The target, a DUF4177 domain-containing protein from Chloroflexota: MTHWRYRITTHTVADIRKQVPGSEQVEDVPPTIFCDDQGACYFDAAPNRLTDAIVSLLDQVGEEGWELVQIAFRPHEMVAFWKQPV

The starting binder, a nanobody: QVQLVESGGGLVQAGGSLRLSCAASESLSSFNALGWFRQAPGPEREFVATILKRNGNTYYRNSVKGRFTISRDNAKNTVYLQMNNMKPEDTAVYYCAAISYDRDRPFSPYYYWGQGTQVTVSS

The site combines a strand surface around target F34 and Y42, loops carrying the acidic E27 and D44, and a largely hydrophobic patch that includes V13, I16, P30, L50 and F73. Residues are numbered sequentially along each chain, not by an antibody scheme. All structures and binding effects here are predictions and may be mistaken. Each mutant is made from the parent, the best design so far.

What happens with L52I+D104P+R105N, spanning the binder's CDR2 and CDR3 loops?

Result: The mutant is expected to be a weaker binder. In the parent, L52 rests against target D44, while R105 and the backbone of D104 hydrogen-bond to target H76. Proline may distort that stretch, but the mutant has no reliable pose to check.

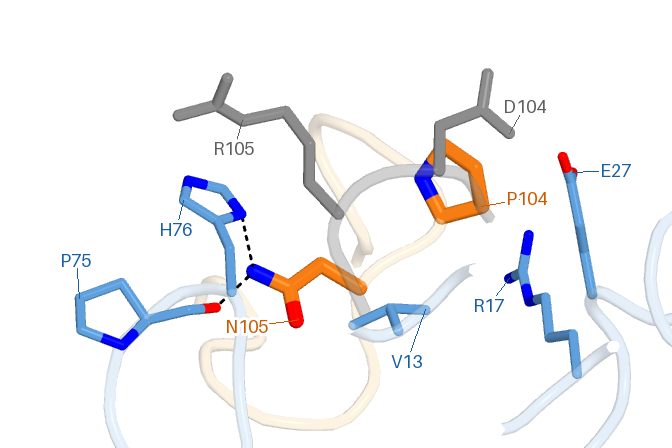
R105N and D104P near target R17, P75 and H76, with old side chains gray, new ones orange and target residues blue. The close-ups each come from a single predicted structure, whose polar contacts are dashed; a bond that most other predictions lack is treated as absent in the text.

How does A33Y+N55Y+F107V, one edit in each CDR, fare?

Result: A weaker binder is expected. The parent's A33 touches target F34, N55 hydrogen-bonds to target D44, and F107 spreads across the hydrophobic patch. Valine would cover less of it, though the new contacts are uncertain and any of the edits could be responsible.

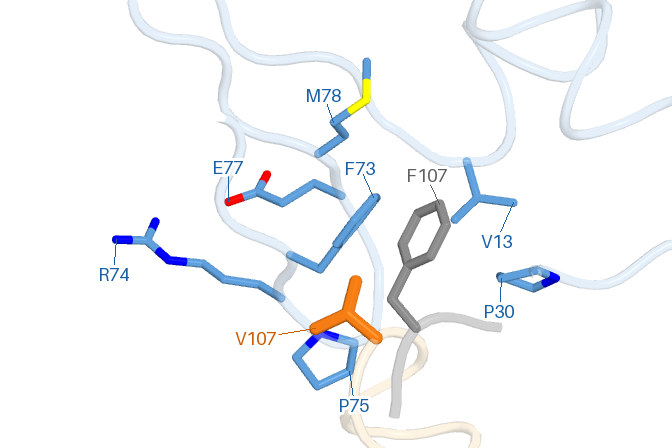
F107V overlaid on the parent's pose, near target V13, P30 and F73.

What about R54K+D104Y+P106I, in CDR2 and CDR3?

Result: This mutant is also expected to bind more weakly, and its placement is unclear. The parent's R54 forms a salt bridge with target D44, and P106 nestles against target V13, P30 and L50. Lysine keeps the charge but offers fewer hydrogen bonds, while losing proline may loosen the loop.

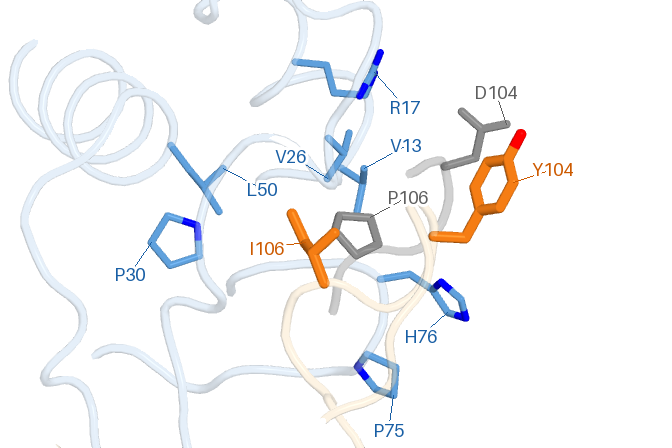
P106I and D104Y near target V13, P30, L50 and H76.

What does P106V+S108G do in CDR3?

Result: It is expected to give a weaker binder. The edits replace both the proline on the hydrophobic patch and the serine against target P75. No dependable pose emerges, but extra flexibility on both sides of binder F107 is a plausible cost.

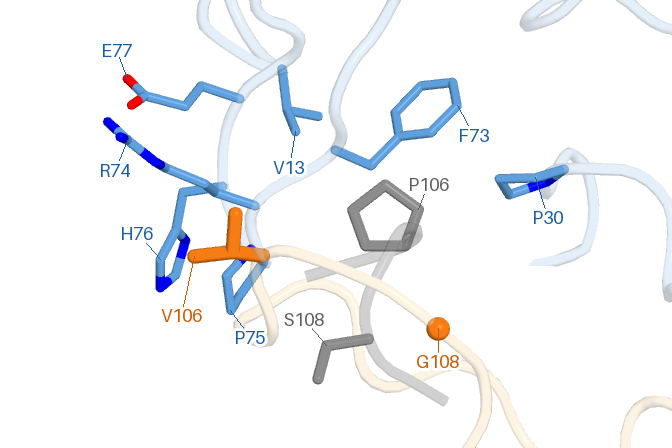
P106V and S108G on the parent's pose, beside target V13, P30 and P75.

How about L52Y alone, in CDR2?

Result: The expectation is a weaker binder. Leucine lies against target D44, and a bulky aromatic ring may not fit there, although its position cannot be modelled with confidence.

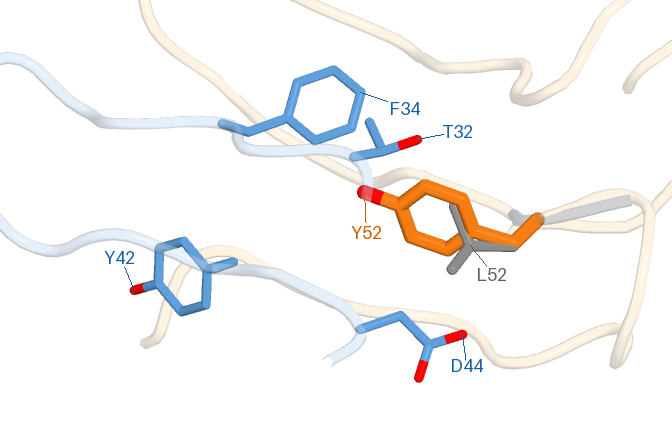
L52Y overlaid on the parent's pose, near target F34, Y42 and D44.

What comes of Y59M+R103S+F107Y, across CDR2 and CDR3?

Result: Binding is expected to weaken. The parent's Y59 touches target D44, and R103 hydrogen-bonds to target R17 and E24. Serine removes a positive charge near R17, but tyrosine at 107 may push a hydroxyl into hydrophobic surroundings. Without a trustworthy pose, the cause stays open.

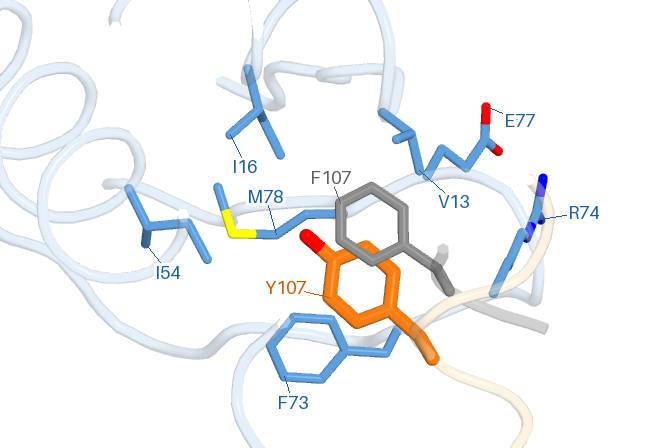
F107Y among target V13, I16, I54 and F73.

What if two CDR3 aromatics change, with Y101T+F107I?

Result: This is expected to be a weaker binder. Y101 lies against target V29, and F107 covers the hydrophobic patch. The smaller replacements probably reach less of those surfaces, though their contacts are unresolved.

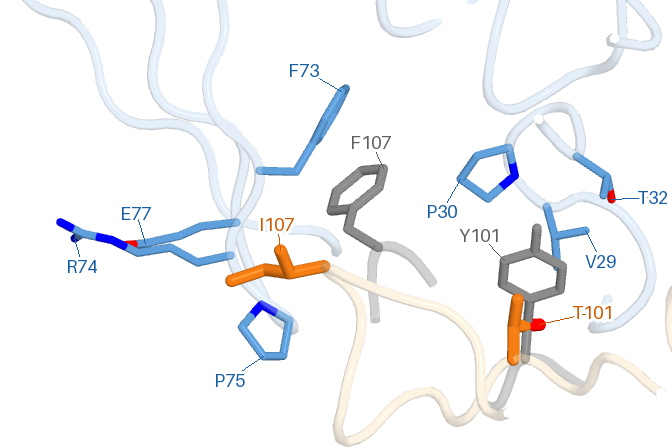
F107I and Y101T on the parent's pose, near target V29, P30 and F73.

How does N55E+Y101L+P106T, in CDR2 and CDR3, compare?

Result: Weaker binding is expected, with no clear pose. Glutamate puts a negative charge where N55 hydrogen-bonds to target D44, which could cause repulsion. The other edits may disturb packing against target V29 and P30.

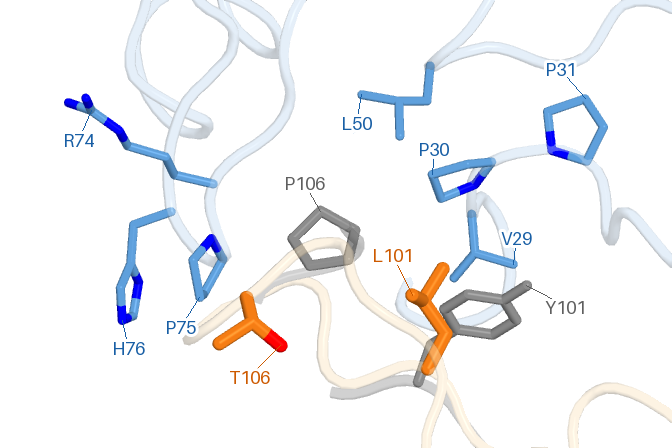
P106T and Y101L on the parent's pose, near target V29, P30 and L50.

And T50Y+Y101G, in the same two loops?

Result: The pair is expected to make a weaker binder. T50 sits against target F34, where tyrosine may be too large, and glycine removes the ring that meets target V29. The mutant's own arrangement is uncertain.

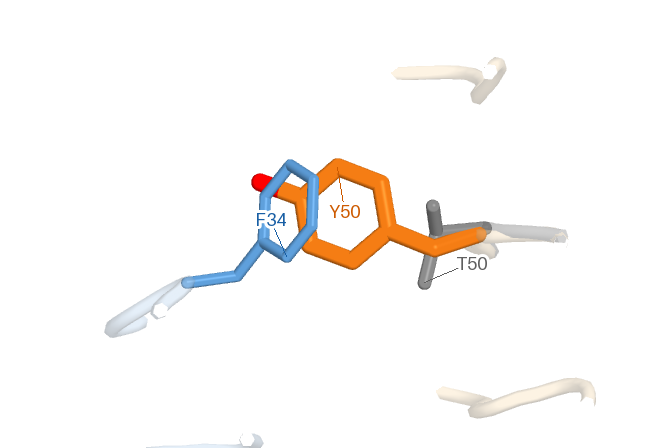
T50Y overlaid on the parent's pose, beside target F34.

What does L52V do in CDR2?

Result: The mutant is expected to be a stronger binder and becomes the parent. Valine keeps the contact with target D44 and adds one with target I33, while binder N57 gains a hydrogen bond to D44. Given the tyrosine result, a compact side chain may let this loop settle closer. Isoleucine appeared only alongside other edits, so its own effect is unknown.

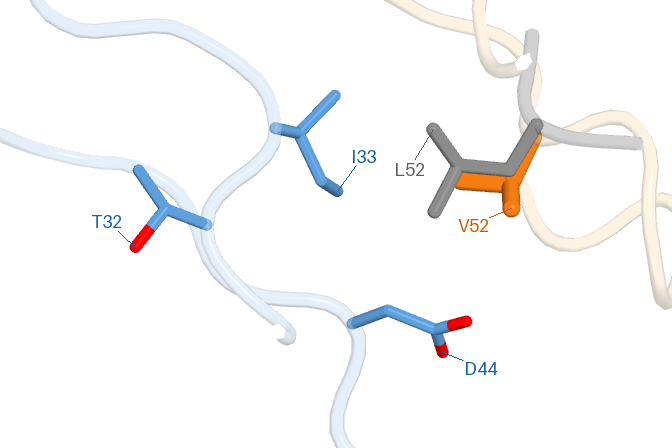
L52V beside target T32, I33 and D44.

What about A98I, at the base of CDR3?

Result: A weaker binder is expected. Alanine only grazes target F34, and the mutant cannot be placed reliably, so the contacts do not explain the loss.

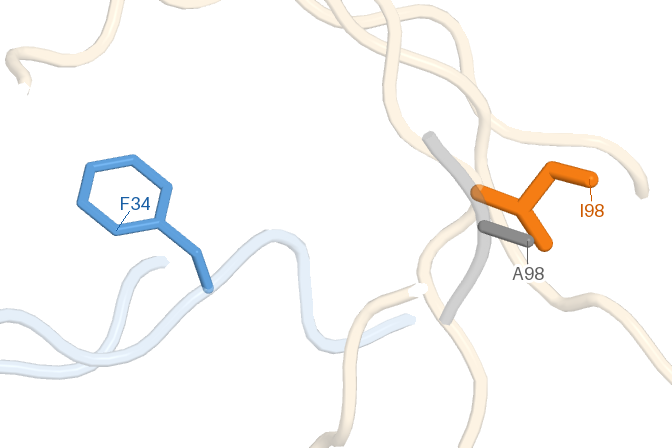
A98I near target F34.

How does the CDR3 edit S108G behave by itself?

Result: It is expected to produce a far weaker binder, with no settled pose. Serine's contact with target P75 seems modest for so large an effect, suggesting that glycine also loosens the backbone next to binder F107.

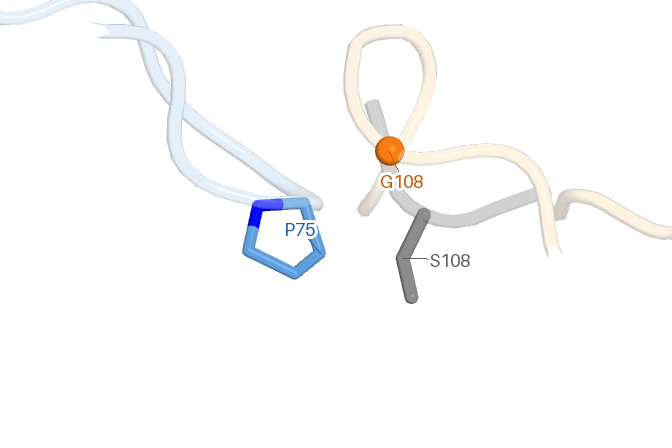
S108G beside target P75.

What happens with A33R+L34F+T50G, in CDR1 and CDR2?

Result: This mutant is expected to be a far stronger binder, and all three edits carry forward. Where alanine only brushed target I33 and F34, R33 packs against both, forms a salt bridge with target E27 and hydrogen-bonds to the backbone of target P30 and T32. G50 gives up threonine's packing on I33 and F34, perhaps making room for the arginine. Binder position 34 hardly meets the target before or after, and binder R103 loses its hydrogen bond to target E24. Arginine's reach and charge suit this acidic loop, but no mutant isolates its contribution.

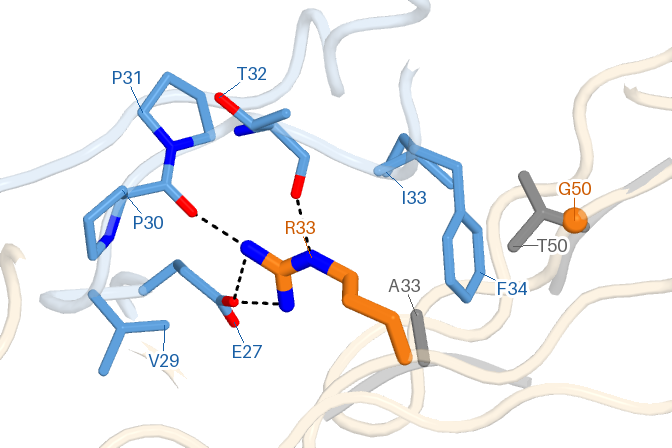
A33R and T50G near target E27, P30, T32, I33 and F34.

What does F107Q do in CDR3?

Result: A far weaker binder is expected. The parent's F107 covers the hydrophobic patch and makes a backbone-to-backbone hydrogen bond with target P75. Glutamine's placement is uncertain, but a polar amide is probably a poor substitute for the ring.

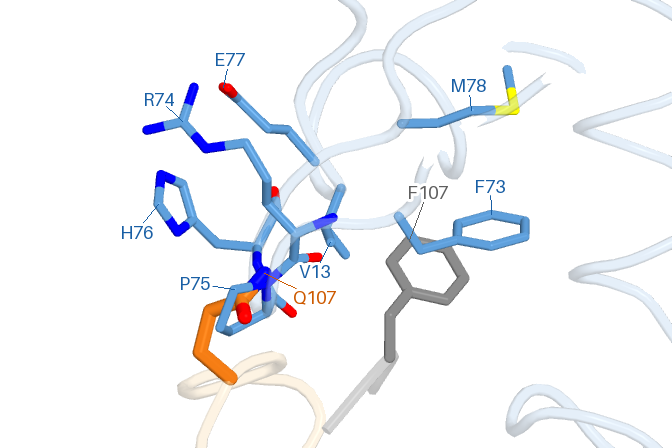
F107Q on the parent's pose, near target V13, F73 and P75.

How does R54K+N57H+I99T, in CDR2 and CDR3, turn out?

Result: Binding is expected to be much weaker. In this parent, R54 forms a salt bridge with target E27, N57 hydrogen-bonds to target D44, and I99 leans on target F34. All three interactions could suffer, and there is no firm pose to tell them apart.

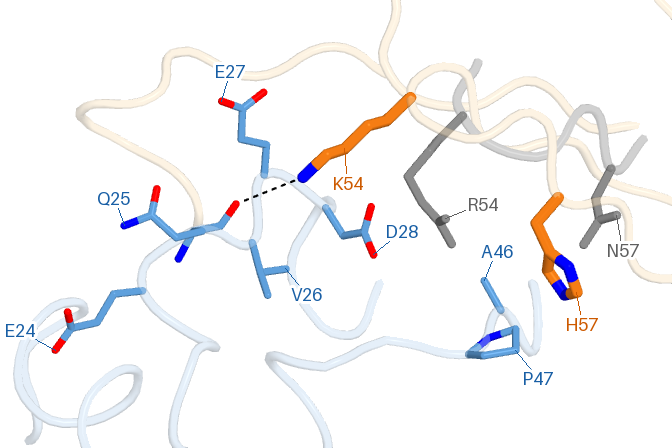
R54K and N57H near target E24, V26, E27 and A46.

What about Y101F+F107W, both in CDR3?

Result: The mutant is expected to be a stronger binder and takes over as parent. F101 still packs against target V29 and P30, but loses tyrosine's hydrogen bond to the target T32 backbone. W107 keeps the backbone bond to target P75 and most of the old packing, dropping target I54 and adding H76. The broader ring may fit the patch better, though either edit could supply the gain.

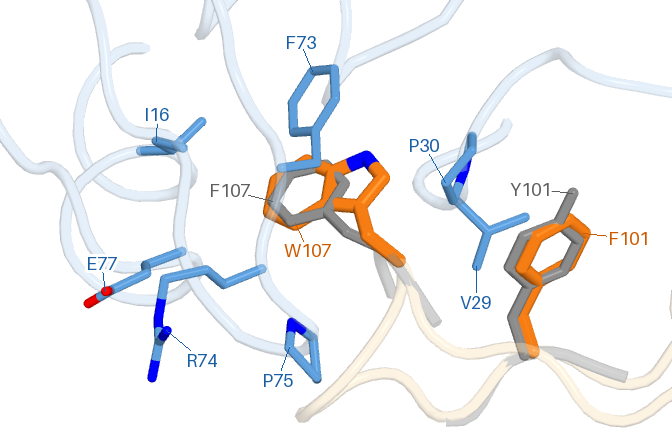
F107W and Y101F near target I16, V29, P30, F73 and P75.

How does W107H fare in the same loop?

Result: It is expected to be a far weaker binder, so tryptophan stays. Histidine's contacts cannot be assigned confidently, but its smaller, more polar ring probably matches target V13, I16, L50 and F73 poorly.

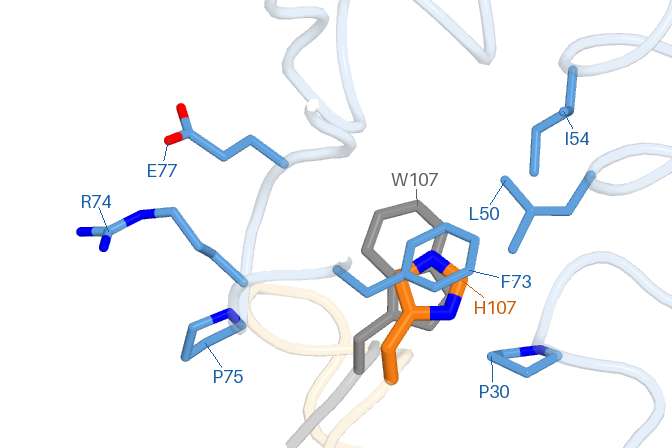
W107H on the parent's pose, near target P30, L50, F73 and P75.

The best design carries A33R+L34F+T50G+L52V+Y101F+F107W and is expected to be a far stronger binder than the start: QVQLVESGGGLVQAGGSLRLSCAASESLSSFNRFGWFRQAPGPEREFVAGIVKRNGNTYYRNSVKGRFTISRDNAKNTVYLQMNNMKPEDTAVYYCAAISFDRDRPWSPYYYWGQGTQVTVSS

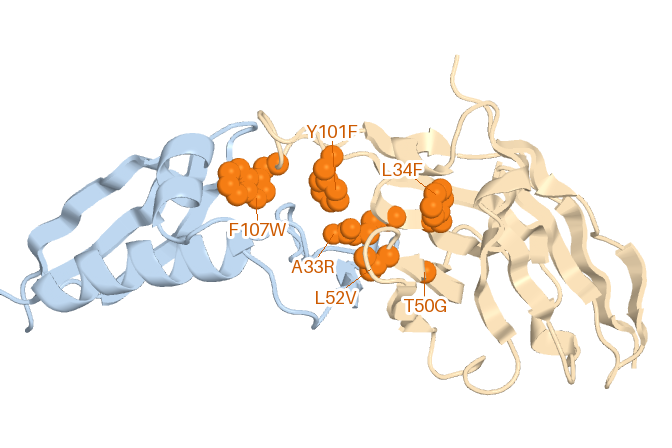
The final complex, with the target pale blue, the binder pale orange and the changed side chains as orange spheres.

What does this target want from a binder? The predictions favor a large, mostly nonpolar aromatic at binder position 107, lying across the hydrophobic patch. Tryptophan serves in the best design, flanked by P106 and S108, with another aromatic at 101 against target V29 and P30.

Around target F34, they favor hydrophobic packing from binder I99 and framework F37 and F47, together with R33, which reaches target E27 and nearby backbone. That arginine is best kept with binder F34 and G50, since they were tested only as a set. At target D44, the preferred arrangement is a compact valine at binder position 52, with hydrogen bonds from N55, N57 and Y59.

The predictions argue most directly against glutamine or histidine at binder position 107, glycine at 108, tyrosine at 52 and isoleucine at 98. Replacing P106 or R54, or placing an acid at 55, also looks unfavorable, though that evidence comes only from combined edits.